Scientist: The target is a bacterial cupin domain-containing protein: MTGSAKATVFIDNEKVIVTEYRFGVGDNTGWHRHGHDYVVVPLMDGKVKLVTKDGDSIAEMKKGVPYFRSEGVEHDVINANDGEYAFIEIELK

The starting design is an 85-residue minibinder: SSPIEEMLDLFVDILKKAEGNEKLQQLASMAAGYIADLLDRRRKIMENESEKERERLMEELMEDAREVKEFIMEEFEKLLEEMNQ

Where do they meet?

Colleague: The binder's first two helices cover target strands bearing Phe10, Ile11, Val16, Val18, Val39, Val41, Ile88, Ile90 and Leu92. The target's Asn13, Glu20 and Arg22 add polar groups, and its loops contribute Lys15, Gly64 and Pro66. Every structure and binding verdict here comes from computation, not measurement.

Scientist: Binder Ser29, in helix 2, rests against target Pro66. Where does Ser29Ala stand relative to the start?

Colleague: Ahead in predicted binding, so it becomes the incumbent, the design that further edits build on. Alanine keeps the contact, and probably suits both the helix and the nonpolar proline ring better.

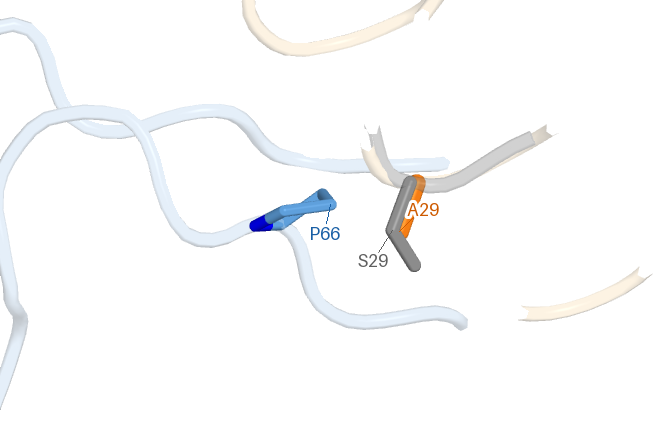
Ser29Ala beside target Pro66, with the old side chain gray, the new one orange and target residues blue. Each close-up shows one of several predicted models, with close polar atoms joined by dashes; only those that persist from model to model count as bonds in the text.

Scientist: In helix 1, Phe11 contacts target Val39 and Ile90, while Val12 grazes target Val16 and Leu92. What happens to affinity with Phe11Leu and Val12Ala?

Colleague: Predicted affinity falls sharply, and no reliable bound arrangement emerges. Shrinking both side chains may leave the hydrophobic strands poorly covered.

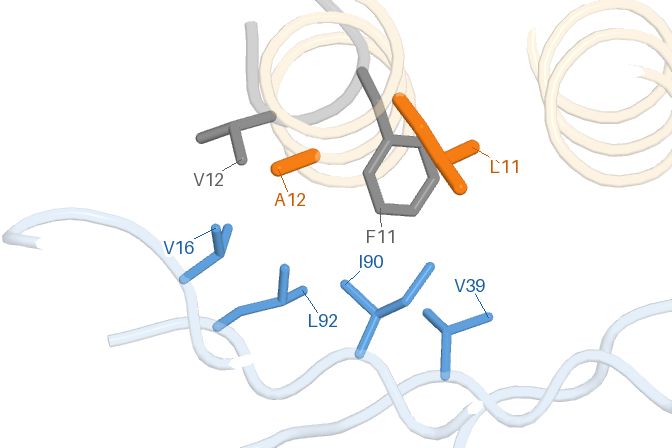
Phe11Leu and Val12Ala with target Val16, Val39, Ile90 and Leu92.

Scientist: Binder Leu15 meets target Leu92, and binder Ala32 meets target Pro66. Would binding suffer with Leu15Phe and Ala32Lys?

Colleague: Yes, severely, in the prediction, and the binder's placement becomes uncertain. Lysine may bring charge into a nonpolar patch, or phenylalanine may crowd its neighbours.

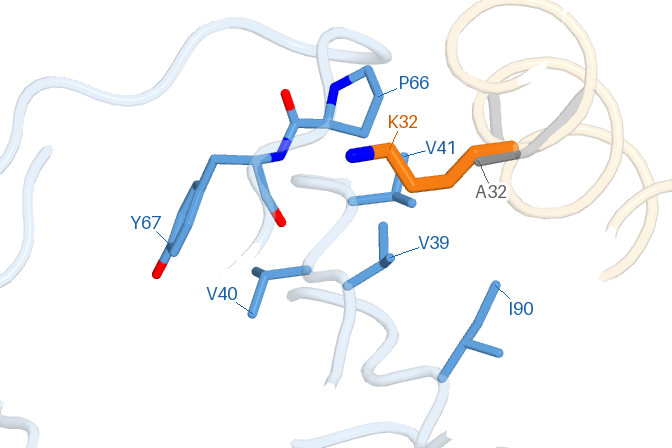
Ala32Lys laid onto the earlier design's pose, near target Val39, Val41, Pro66 and Ile90.

Scientist: Arg42, in helix 2, has no lasting target contact. What verdict would you give Arg42Gln?

Colleague: Strongly unfavourable for computed binding. Glutamine makes no lasting contact either, so the contacts don't explain the drop.

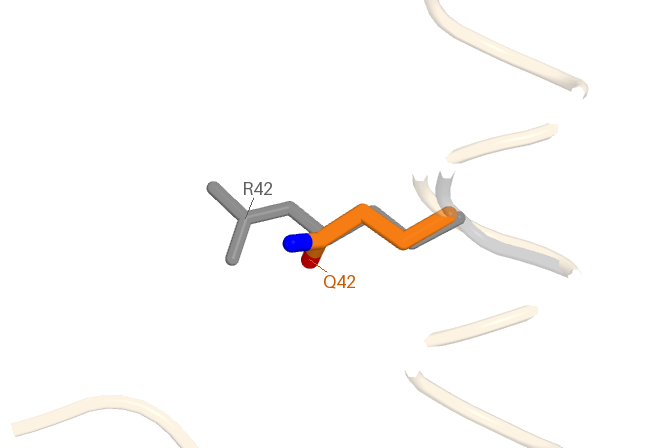
Arg42Gln, with no target residue near enough to draw.

Scientist: Binder Gly33 just brushes target Val41 and Gly64. Where does Gly33Ala stand?

Colleague: Far behind the incumbent, as modelled. The new methyl presses on target Gly64, and binder Arg43 loses its contact with target Phe10. A purely nonpolar addition beside that loop may nudge the helix.

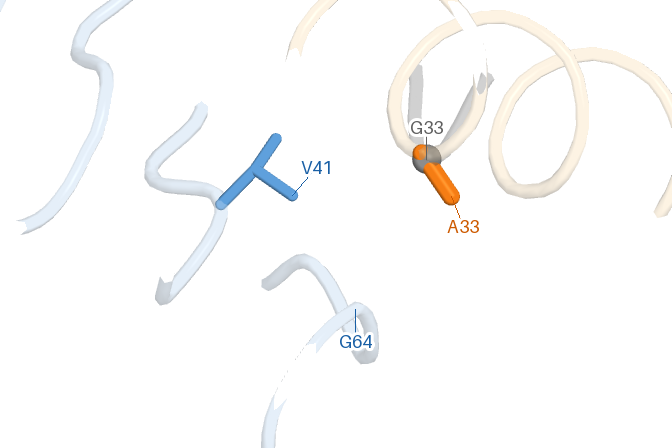
Gly33Ala with target Val41 and Gly64.

Scientist: In helix 2, Ala36 sits on target Val41 and Ile88, and Leu39 on target Phe10. What do Ala36Ile and Leu39Ile do to affinity?

Colleague: Expected affinity drops steeply, with no convincing complex. Isoleucine branches close to the backbone and may fit poorly, especially in alanine's space, but either edit could be responsible.

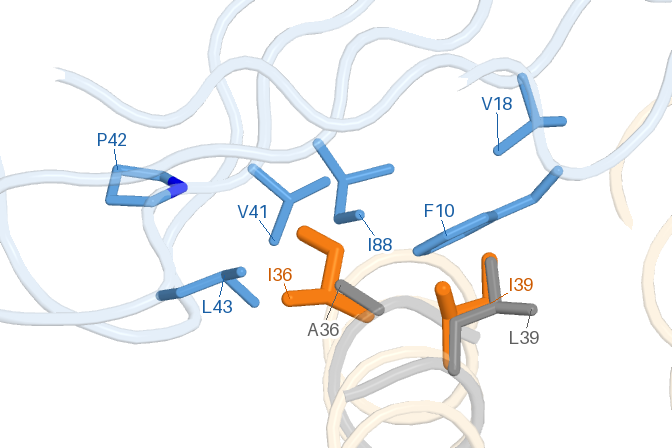
Ala36Ile and Leu39Ile laid onto the earlier design's pose, near target Phe10, Val41, Leu43 and Ile88.

Scientist: Binder Leu8 lies against target Ile11, Val16, Val18 and Ile90, while binder Leu38 has no steady target partner. Would Leu8Ala with Leu38His hurt binding?

Colleague: No, predicted binding improves, and this variant becomes the incumbent. Ala8 only skims target Ile11, Val16 and Val18, and His38 finds no steady partner. Binder Glu5 and Asp9 gain hydrogen bonds to target Asn13, and Glu5 also meets target Ile11. Binder Asp9 and Asp40 lose their salt bridges to target Lys15 and Arg22 respectively, but Asp40 escapes the like charge of target Glu20. Alanine may let helix 1 settle better, though neither edit is tested alone.

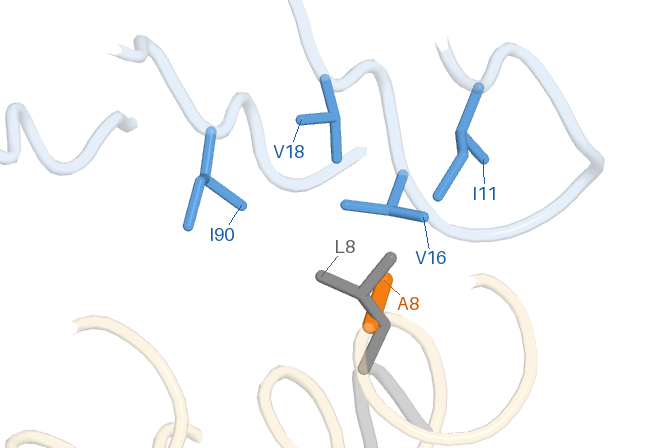
Leu8Ala with target Ile11, Val16, Val18 and Ile90.

Scientist: What is your verdict on Ala8Tyr, at that lightly touching position?

Colleague: Very unfavourable for predicted binding. The binder has no dependable placement, plausibly because the ring is too large for the space.

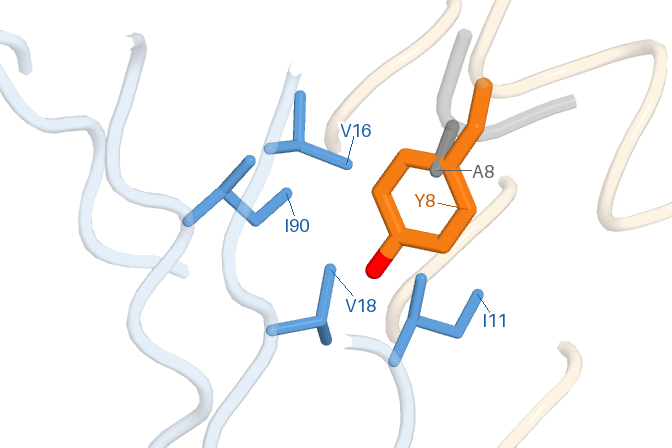
Ala8Tyr with target Ile11, Val16, Val18 and Ile90.

Scientist: Binder Ala32 still touches target Pro66. Where does Ala32Glu stand?

Colleague: Behind the incumbent in computed binding. Glutamate keeps that contact, but binder Phe11, Val12 and Ala29 lose their packing against target Val39, Leu92 and Pro66 respectively. A long, charged side chain probably unsettles this nonpolar region.

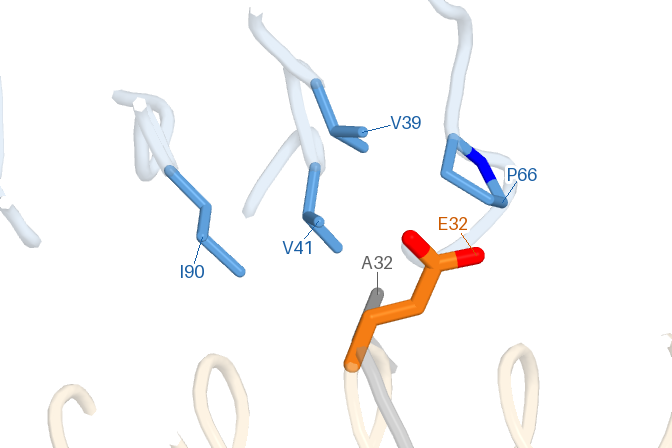
Ala32Glu with target Val39, Val41, Pro66 and Ile90.

Scientist: Returning to binder Ala8, which skims target Ile11, Val16 and Val18, what happens with Ala8Val?

Colleague: Modelled affinity falls a long way. Valine packs against both target valines, but the hydrogen bonds to target Asn13 vanish, and binder Asp40 returns to target Glu20 and Arg22. This resembles the leucine arrangement, suggesting that bulk here keeps helix 1 from its polar partner.

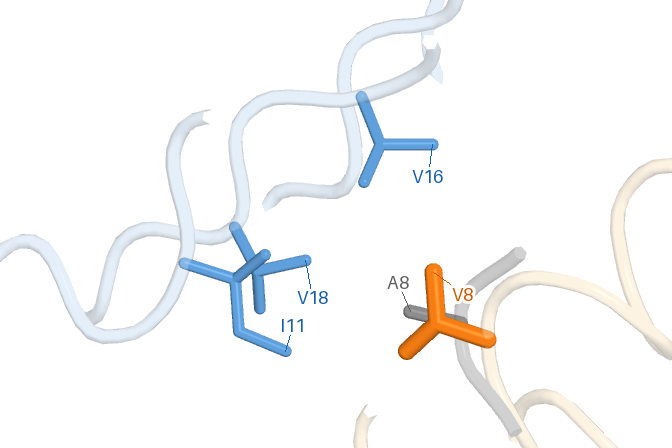
Ala8Val with target Ile11, Val16 and Val18.

Scientist: Would binding suffer with Gly33Ser, where glycine grazes target Val41 and Gly64?

Colleague: No, it is predicted to hold steady, and the incumbent stays. Serine hydrogen-bonds to the backbone of target Gly64, perhaps offsetting its added size in a way alanine cannot.

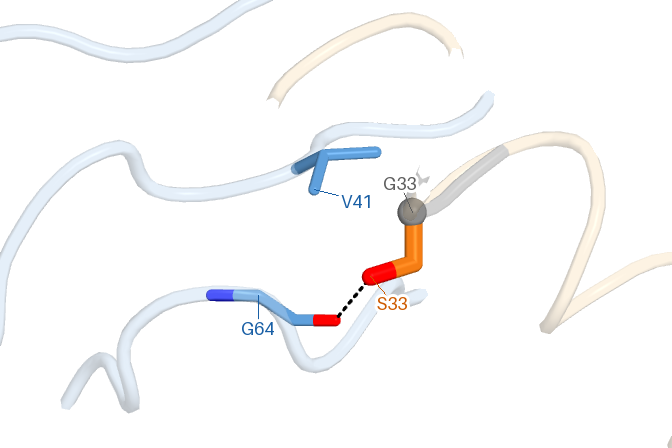
Gly33Ser with target Val41 and Gly64.

Scientist: Binder Arg43 forms a salt bridge with target Glu20 and lies against target Arg22. How do you judge Arg43Lys together with Ala32Gly, at the contact with target Pro66?

Colleague: Unfavourable; computed binding goes far down. Lysine keeps the bridge and stays near the like charge of target Arg22, without packing against it. Glycine loses target Pro66 and only brushes target Val41 and Ile90. Lost packing and a floppier helix could both contribute.

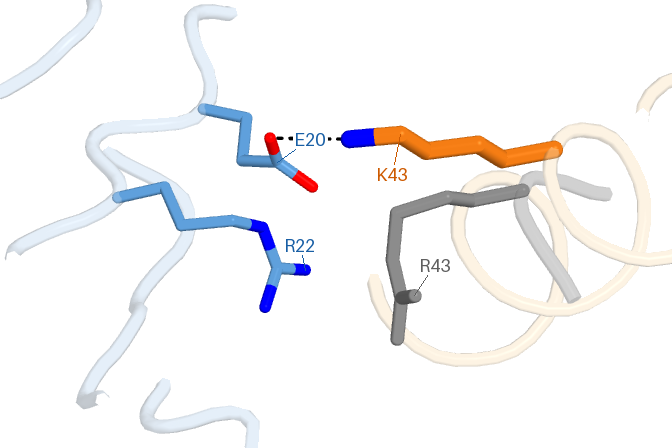
Arg43Lys with target Glu20 and Arg22.

Scientist: Binder Ile4 hardly reaches target Ile11, and binder Val12 now rests on target Val16 and Leu92. Where does Ile4Val with Val12His stand?

Colleague: Level in the prediction, so neither is kept. Val4 remains marginal, while His12 retains valine's partners and adds target Lys15. Position 12 seems to have some room to spare.

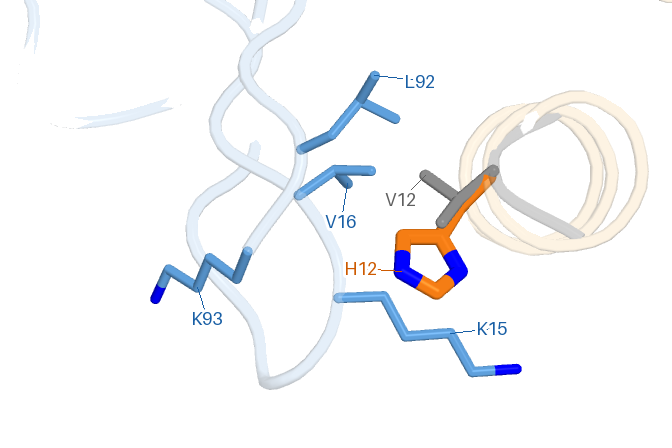
Val12His with target Lys15, Val16, Leu92 and Lys93.

Scientist: Binder Asp9 engages target Asn13 and Lys15, and binder Leu39 covers target Phe10 and Ile88. What happens with Asp9Ala and Leu39Lys?

Colleague: Predicted affinity plunges, leaving no trustworthy pose. Removing a hydrogen-bonding group and putting charge against hydrophobic residues are both plausible causes.

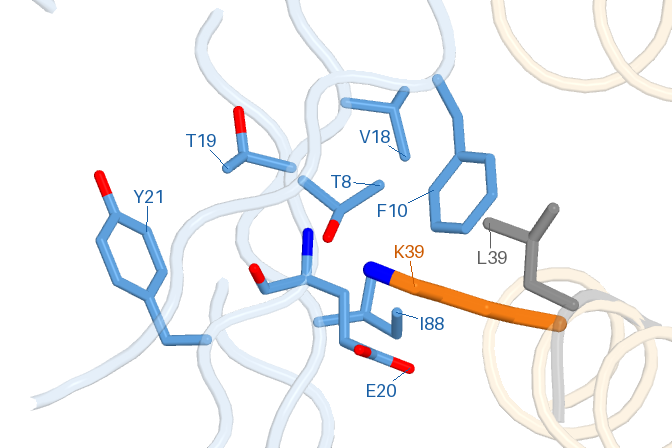
Leu39Lys laid onto the earlier design's pose, near target Phe10, Val18, Glu20 and Ile88.

Scientist: Binder Glu5 contacts target Ile11 and Asn13, and binder Asp13 pairs with target Lys15. Would Glu5Tyr and Asp13Glu weaken binding?

Colleague: Yes, greatly, as modelled. Glu13 keeps the salt bridge. Tyr5 still meets target Ile11, but hydrogen-bonds to the backbone of target Phe10 instead of Asn13, and binder Val12 loses target Leu92. The tyrosine may shift helix 1, though its effect isn't isolated.

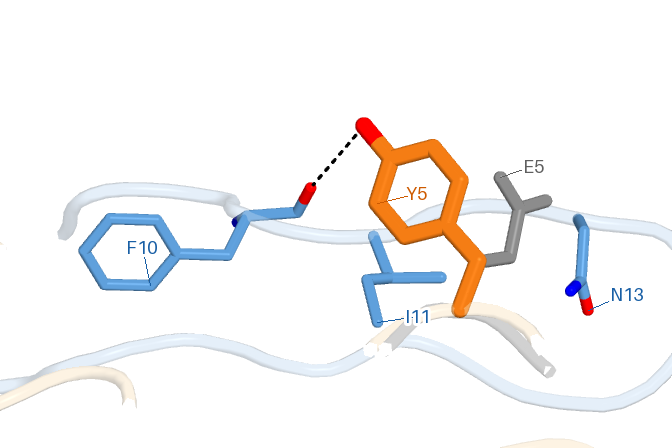
Glu5Tyr with target Phe10, Ile11 and Asn13.

Scientist: Binder Lys16 grazes target Lys93, and binder Arg42 now leans on target Phe10. Your verdict on Lys16Ser with Arg42Lys?

Colleague: Neutral; expected binding is flat, and the incumbent stands. Neither new residue holds a target contact, so the old contacts appear dispensable.

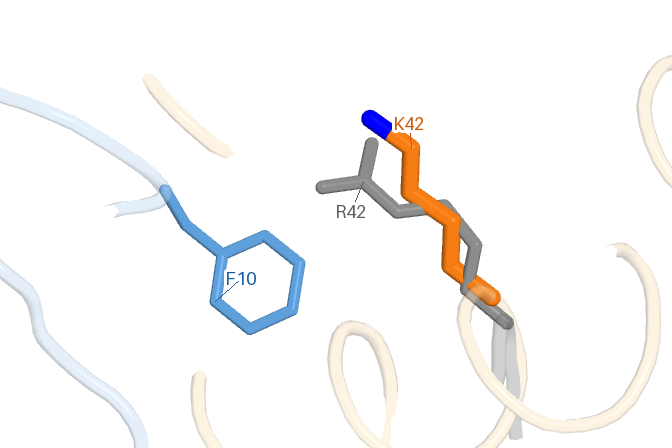
Arg42Lys with target Phe10.

Scientist: Where does Arg42Ile stand, replacing that same neighbour of target Phe10?

Colleague: Level in computed binding, and not carried forward. Isoleucine loses the contact, while binder Phe11 gains target Leu92 and binder Asp40 bridges to target Arg22. Why glutamine fares so poorly in the earlier design remains unclear.

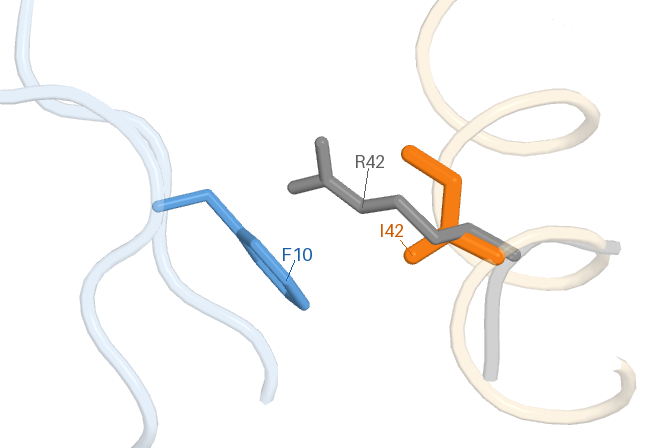
Arg42Ile with target Phe10.

Scientist: Binder Asp9 hydrogen-bonds to target Asn13 and touches target Lys15, while Glu81, in helix 3, has no steady target contact. What do Asp9Asn and Glu81Ala do?

Colleague: Predicted affinity holds steady, so the incumbent remains. Asparagine preserves both contacts, suggesting that hydrogen bonding matters more here than charge.

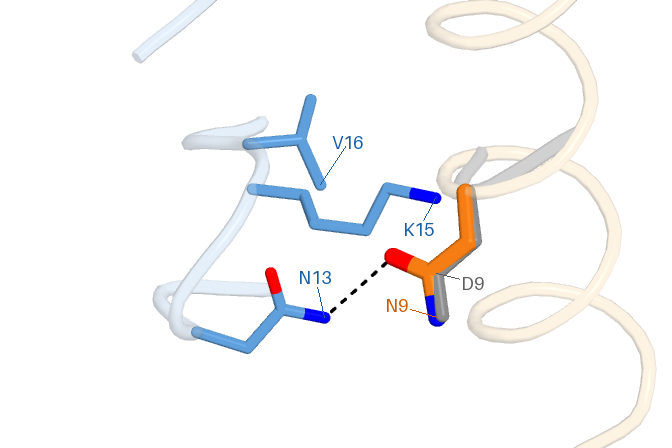
Asp9Asn with target Asn13, Lys15 and Val16.

Scientist: Which design comes out best overall?

Colleague: The one carrying Ser29Ala, Leu8Ala and Leu38His, predicted to bind far better than the start, with a confidently modelled interface: SSPIEEMADLFVDILKKAEGNEKLQQLAAMAAGYIADHLDRRRKIMENESEKERERLMEELMEDAREVKEFIMEEFEKLLEEMNQ

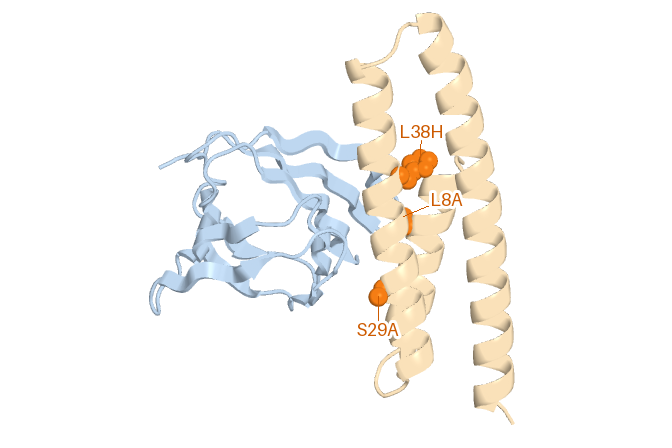
The final complex, with the target pale blue, the binder pale orange and side chains that differ from the start as orange spheres.

Scientist: What does this target want from a binder?

Colleague: The predictions favour a hydrophobic centre, with binder Phe11, Leu15, Ile35 and Leu39 covering the target's nonpolar strands. They favour small residues where the helices seem to lie close: alanine at binder positions 8, 29, 32 and 36, and glycine or serine at 33. Around that centre, binder Glu5 and an aspartate or asparagine at 9 hydrogen-bond to target Asn13, while binder Asp13 and Arg43 pair with target Lys15 and Glu20. Several of these preferences rest only on paired edits or modelled contacts.

Binder positions 4, 12, 16 and 81 tolerate some change, as does 42, though glutamine there is a risk. The predictions argue against bulk at 8, charge at 32, alanine at 33 and, less certainly, thinning the hydrophobic centre or putting a charge into it.